Mutating a minibinder against Protochlamydia TraD

The surface this binder covers is a patch of strands and adjoining loops toward the C-terminal end of the target, where hydrophobic side chains lie among charged ones. The target is the putative conjugative transfer protein TraD from Protochlamydia, or possibly one domain of it, and the binder has 71 residues and three helices.

Target sequence: MDKFEEKKKRIDERIEKNLLKKKLLLAKEKKRRAIKFSDIGRIAFKANIDFLDEDILLGAFLEIAMNSNESNFSKWKTLASEFSSSKSSNQIYSINFLEEPESSIKQKLKENKFSWNRFRKEYYGKGDKIGIEKMLQGCKFTLEEICQ

Starting binder sequence: GLAEEDLEELREMLRDGIPNPSREEEQLALAYMRHQFRKDAARAPDPEAAEEIRRLYERWIRAARRILRAQ

Modelled complex:
Amino acid sequence: MDKFEEKKKRIDERIEKNLLKKKLLLAKEKKRRAIKFSDIGRIAFKANIDFLDEDILLGAFLEIAMNSNESNFSKWKTLASEFSSSKSSNQIYSINFLEEPESSIKQKLKENKFSWNRFRKEYYGKGDKIGIEKMLQGCKFTLEEICQ
Amino acid sequence: GLAEEDLEELREMLRDGIPNPSREEEQLALAYMRHQFRKDAARAPDPEAAEEIRRLYERWIRAARRILRAQ
């Protein structure tokens, strides 16, 4: 193999390597965009608007775009901060008992402001996870954090 | 409107033996029900059933807010 063919092969290898690098960068950007879209959906869930019809959501977003200015940005940031501060306290939990609890446990739940839903057969209320688990020590239950 | 069973569930949760629930109690009941309807929609067998559950939640929330304002 002469020196000309060796140079051509090295050039071809460099081109292939750069094409692979470009392909990897495009895949990374596609993944980043998908994560961004998912984050927007999570925000809609937090604001309790995620189950609006697509046309209603689009209309609302267009209205946001039409009203985009520094005054409204500041107002919206303040609203988000107040919302986040109100959620920094105890979380909301649902408690499903695998076996009916003793009346003493039911009384503790009532004293801690847990409500009973007879249709879904579970308790719900505010608390911290560790405190609830200690209150229900010895019971067979499942505990689910409720997203607000 | 809502089915009779859904109306009874709504009245019980919003009433819960308290004639004038606090804003916090109101928000707790609404957050719990929102979570339950979302779980039901996620378990729906097809997108059409999921949308029907979403419409039920919207009617339920509007009814709940009217009941709470009437108190």

All structures and binding outcomes here are computed predictions, not measurements.

At the start, binder helix 2 lies across the strands. Its L28 rests on target I92, Y124 and G125, while its Y32 and Q36 hydrogen-bond to target E122. Binder H35 and K39 engage target E144, and binder D40 pairs with target R120. Glutamates on helix 1 reach the target loop spanning R118 to R120. Each round mutates the best binder so far, called the incumbent, and is judged against it.

Round 1. Introducing L28I and R62E into the binder leaves its predicted affinity about the same. On helix 2, the isoleucine keeps the leucine's contacts with target I92 and Y124 but trades G125 for K126. Binder position 62, on helix 3, has no lasting contact before or after. Neither mutation is carried forward.

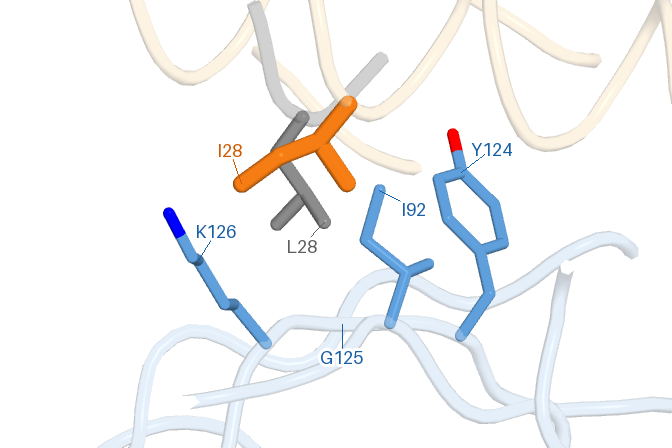
L28I near target I92, Y124, G125 and K126, with the old side chain gray, the new one orange and target residues blue. Dashes in these pictures mark polar contacts in a single prediction; the text counts only contacts that most of the models share.

Round 2. The E9D, L28Y variant is predicted to show weaker binding than the incumbent. Binder E9, on helix 1, normally touches target N117, F119 and R120, but the variant cannot be placed reliably. Aspartate may fall short of those partners, or tyrosine may be too bulky for the leucine's site. The starting design stays.

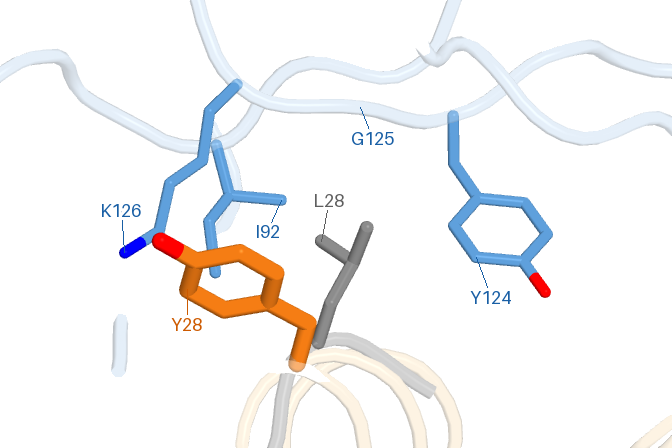
L28Y laid onto the earlier pose, beside target I92, Y124, G125 and K126.

Round 3. Variant E9A, L28R, assessed against the target, shows a predicted loss in affinity and is dropped. With no dependable model of the complex, any explanation is inference. Alanine cannot form the salt bridge to target R120, and arginine brings a charge to the hydrophobic patch at target I92 and Y124. Either could be responsible.

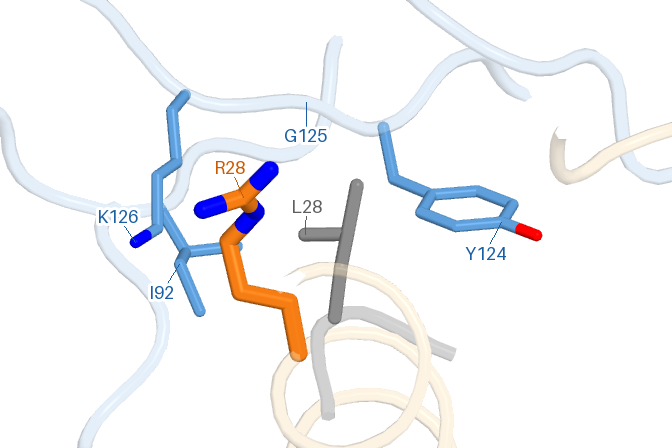
L28R laid onto the earlier pose, beside target I92, Y124, G125 and K126.

Round 4. Introducing R62E and I67R raises the binder's predicted affinity. Neither helix 3 position touches the target steadily, before or after, yet the binder shifts. Its Y32 gains a hydrogen bond to target N117, its E12 loses target R118, and its R43 approaches the like charge of target R120. These mixed changes do not explain the gain. Both mutations enter the new incumbent.

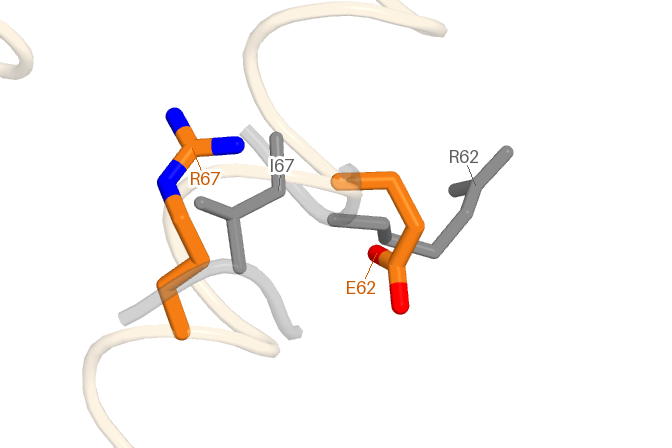
R62E and I67R, with no target residue near enough to be drawn.

Round 5. The E9A, Y32M variant is expected to bind far more weakly than the incumbent. Before mutation, binder E9 lies against target F119, while binder Y32 hydrogen-bonds to target N117 and E122 and presses on Y124 and I146. Afterward, the binder's placement is uncertain. Methionine lacks both ring and hydroxyl, a plausible cost, though E9A may contribute. Both are discarded.

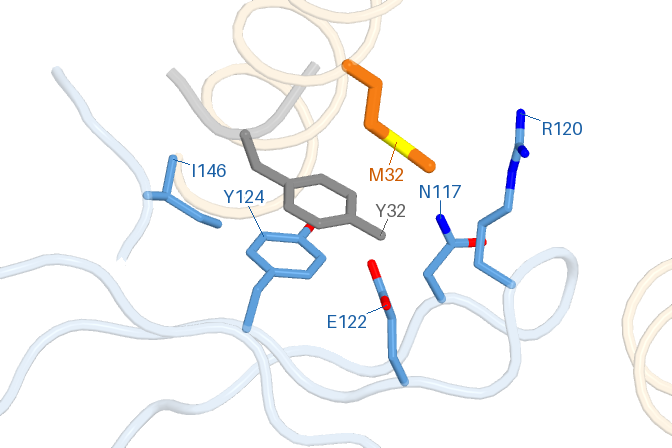
Y32M laid onto the earlier pose, among target N117, R120, E122, Y124 and I146.

Round 6. Variant H35Y shows a computed loss in affinity and is not kept. On helix 2, histidine and tyrosine both hydrogen-bond to target E144 and touch I146, and tyrosine adds packing against E144. The contacts therefore do not account for the loss, although the larger ring might fit less comfortably.

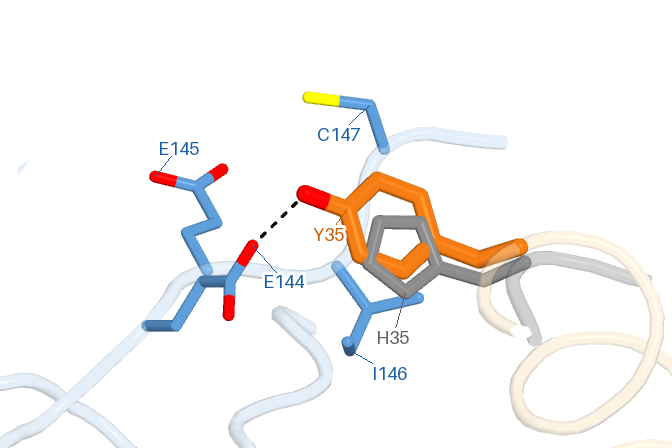
H35Y beside target E144, E145, I146 and C147.

Round 7. Introducing Y32L sharply lowers predicted affinity. No convincing binding arrangement emerges, and this time position 32 changes alone. Leucine is hydrophobic but offers no hydroxyl to target N117 and E122 and no flat ring to target Y124. As with methionine, hydrophobicity alone appears insufficient, and the incumbent keeps its tyrosine.

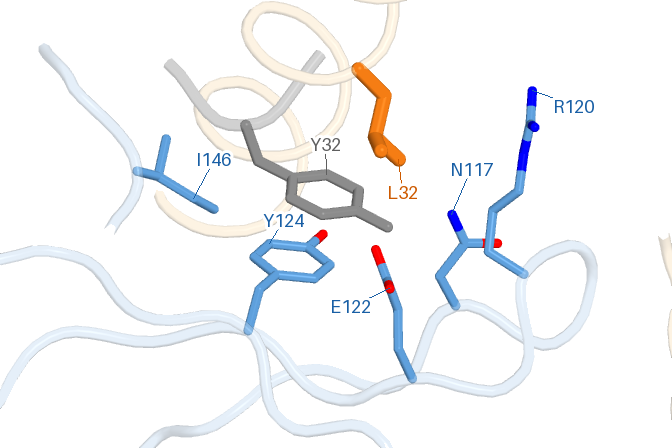
Y32L laid onto the earlier pose, among target N117, R120, E122, Y124 and I146.

Round 8. The R34I variant is predicted to bind much more weakly than the incumbent. From helix 2, binder R34 reaches a second target patch, hydrogen-bonding to N48 and forming a salt bridge with D50. Isoleucine can do neither, and its branching near the backbone suits a helix less well. Either effect might explain why the variant finds no settled position. R34 stays.

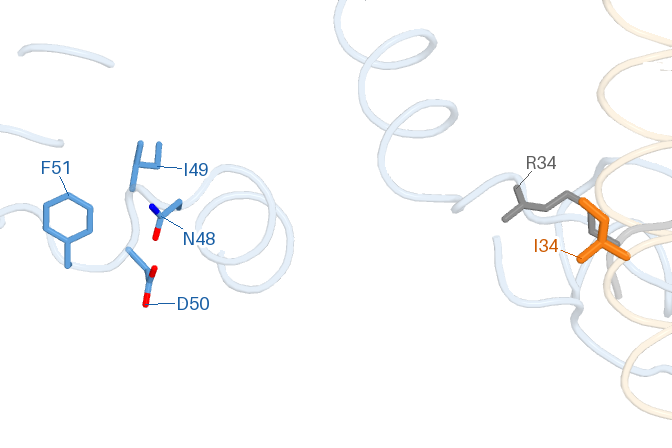
R34I near target N48, I49, D50 and F51.

Round 9. Variant I18G, R65L shows a large predicted loss in affinity and is set aside. In the incumbent, loop residue I18 only grazes target Y124, and R65 on helix 3 rests against target F51. The variant's contacts cannot be assigned reliably. Glycine may loosen the loop leading into helix 2, but that effect cannot be separated from R65L.

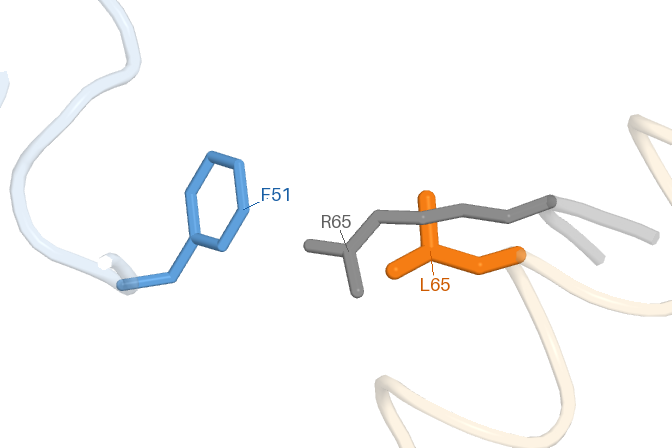
R65L laid onto the earlier pose, beside target F51.

Round 10. Introducing R38L and R65Y lowers the modelled affinity, so the incumbent stands. Binder R38, on helix 2, and R65 originally lie against target F45 and F51, respectively. Arginine's long chain and flat charged tip can suit aromatic rings, but the variant's placement is too uncertain to show which replacement matters.

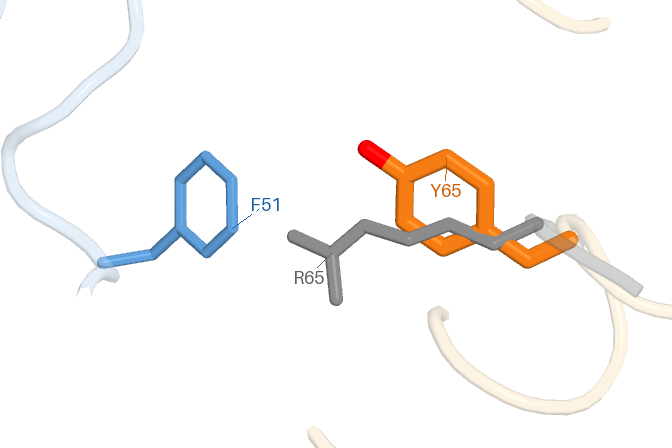
R65Y laid onto the earlier pose, beside target F51.

Round 11. The E12D, R65Y variant is expected to show weaker binding than the incumbent. On helix 1, aspartate preserves the glutamate's contact with target F119, whereas binder Y65 no longer holds target F51. An aromatic side chain near another ring does not necessarily stack on it. Neither mutation is tested alone here, so the cause remains open, and neither is kept.

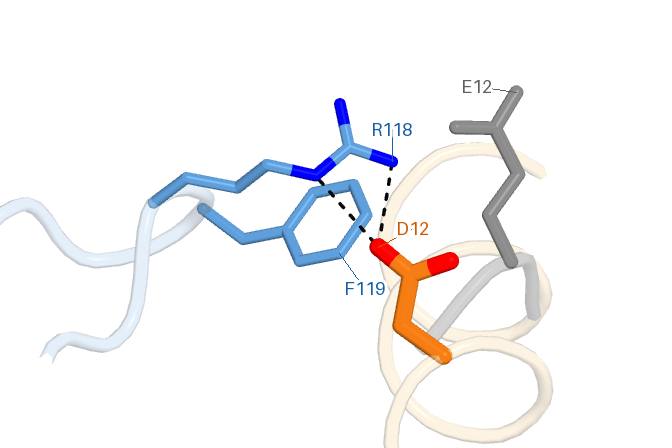
E12D near target R118 and F119, with the old binder laid onto the new pose.

Round 12. Variant D16N, E58Q shows a large predicted gain in affinity and becomes the incumbent. Binder loop position 16 exchanges a salt bridge with target R118 for packing on F119. On helix 3, position 58 goes from no lasting contact to lying against target F51, joined by binder F37 and I61, while binder R34 adds a hydrogen bond to the backbone of target F45. Neutral amides probably cost less than carboxylates to bury against aromatic rings, but the credit belongs to the pair.

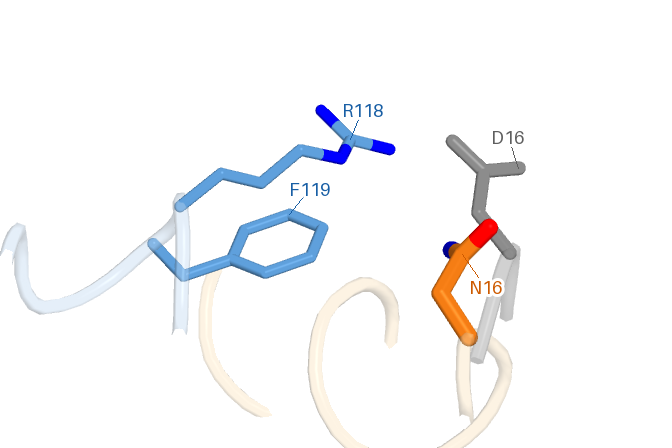
D16N beside target R118 and F119.

Round 13. Introducing L28V and R34D greatly lowers predicted affinity. Valine retains the leucine's partners and adds target K126, but binder D34 loses the arginine's links to target F45, N48 and D50. The binder shifts, and its F37 leaves target F51. Repulsion from target D50 is plausible, although the smaller valine may also matter. Both mutations are rejected.

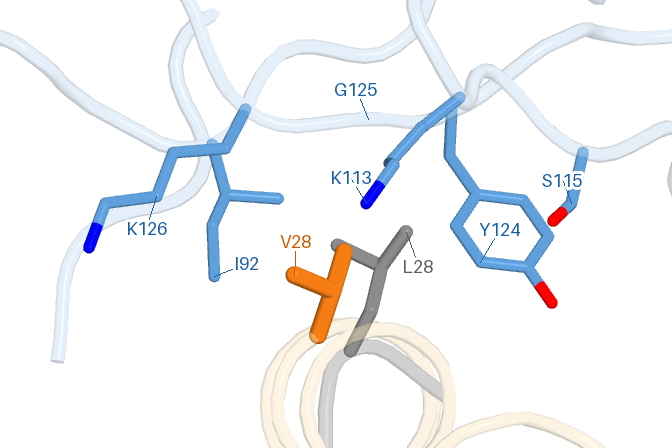
L28V among target I92, K113, S115, Y124, G125 and K126.

Round 14. The L28I variant is predicted to bind far more weakly than the incumbent. Isoleucine keeps target I92, Y124 and G125 and adds K126, yet binder M13 loses target R120 and binder F37 loses target F51. The same mutation makes little difference alongside R62E in round 1, so sensitivity to side-chain shape seems to depend on the surrounding design. L28 stays.

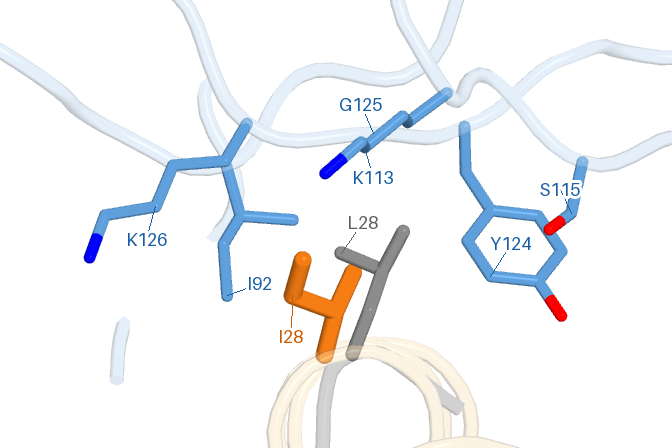
L28I among target I92, K113, S115, Y124, G125 and K126.

Round 15. Variant E12D, I61L shows a large computed loss in affinity and is dropped. Binder D12 keeps target F119 and gains a salt bridge to R118. However, L61 on helix 3 loses the isoleucine's contact with target F51, and binder M13 leaves target F119 and R120. Added charge pairing may fail to repay lost packing, though each mutation's share is unknown.

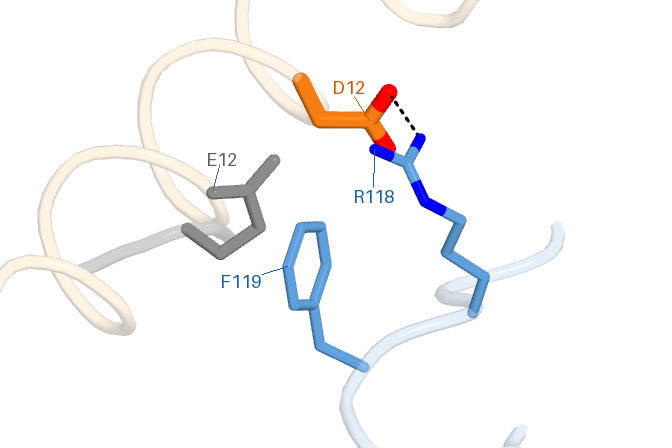
E12D beside target R118 and F119, with the old binder laid onto the new pose.

Round 16. Introducing R65E raises predicted affinity, giving a new incumbent. Glutamate gives up the arginine's hydrogen bonds to target N48 and its packing on F51, with no steady replacement. Elsewhere, binder R38 gains a hydrogen bond to the backbone of target C147, and binder Y57 gains one to target R120, while binder Y32 and R34 lose some contacts. The benefit may be indirect, through a slight resettling on the main patch. Leucine and tyrosine at position 65 appear only in double mutants of an earlier incumbent, so they offer no clean comparison.

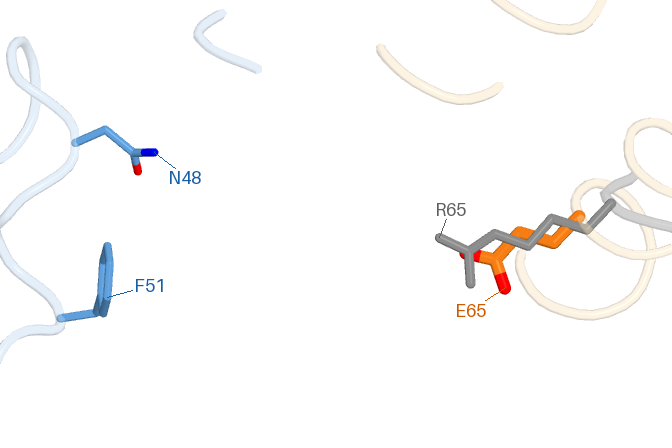
R65E near target N48 and F51.

Round 17. The L28G variant is expected to bind far more weakly than the incumbent and is not retained. Glycine removes the side chain that covers target I92, Y124 and G125, and the binder no longer takes a well-defined position. Lost hydrophobic packing and a more flexible helix 2 are both reasonable explanations.

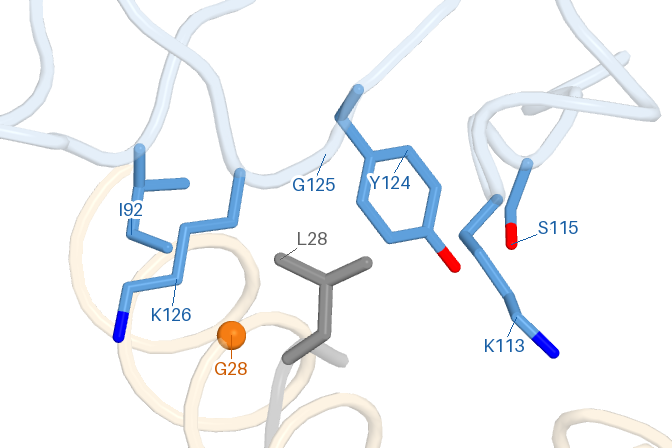
L28G among target I92, K113, S115, Y124, G125 and K126.

Round 18. Introducing I18Y and A31W sharply lowers modelled affinity. In the incumbent, I18 brushes target S115 and Y124, and A31 on helix 2 just reaches target I92, I146 and Q148. Light contact need not mean spare room, and either large ring could crowd the interface, though there is no trustworthy pose to confirm it. The incumbent is unchanged.

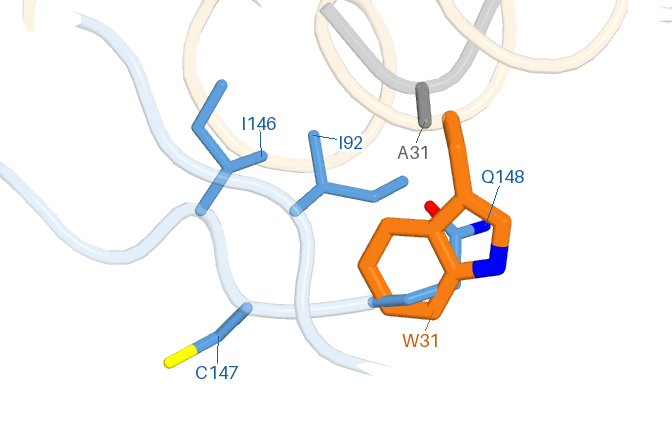
A31W laid onto the earlier pose, near target I92, I146, C147 and Q148.

The best design overall comes from round 16. It carries D16N, E58Q, R62E, R65E and I67R, and is predicted to bind far better than the start, with a confidently modelled interface.

Final binder sequence: GLAEEDLEELREMLRNGIPNPSREEEQLALAYMRHQFRKDAARAPDPEAAEEIRRLYQRWIEAAERRLRAQ

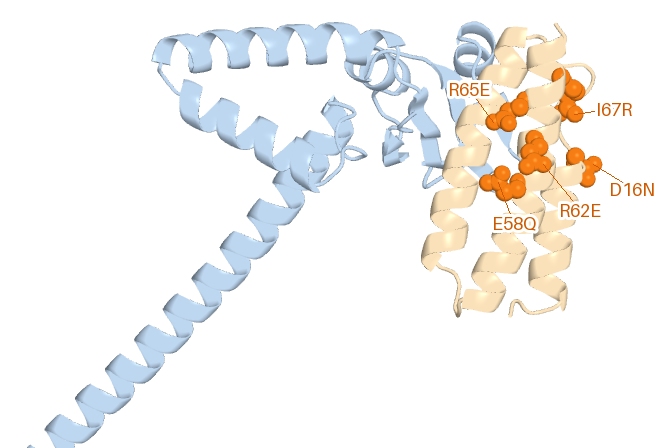
The whole final complex, with the target pale blue, the binder pale orange and side chains that differ from the start as orange spheres.

For this target, the predictions favor an interface centred on binder helix 2. They prefer leucine at position 28 against target I92, Y124 and G125, and tyrosine at 32 to pack on target Y124 and hydrogen-bond to E122. Histidine fares better than tyrosine at 35, beside target E144 and I146. Polar contacts surround this core, although none is tested alone: binder Q36 with target R120 and E122, binder K39 with target E144, binder D40 and Y57 with target R120, and binder R38 with the backbone of target C147.

At the edge, binder E12, M13 and N16 cover target F119. The predictions favor neutral amides at binder 16 and 58 together, the E62 and R67 pair, and glutamate at 65. They also favor keeping binder R34, even though its earlier partners, like target F51, are not among the final interface's steady contacts.

The predictions argue against shrinking or rebranching binder L28, replacing Y32 with an aliphatic side chain, or adding large rings at 18 and 31 together. They also caution against judging a mutation by its local contacts, since a side chain can gain a partner while predicted binding weakens, or lose its partners while predicted binding improves.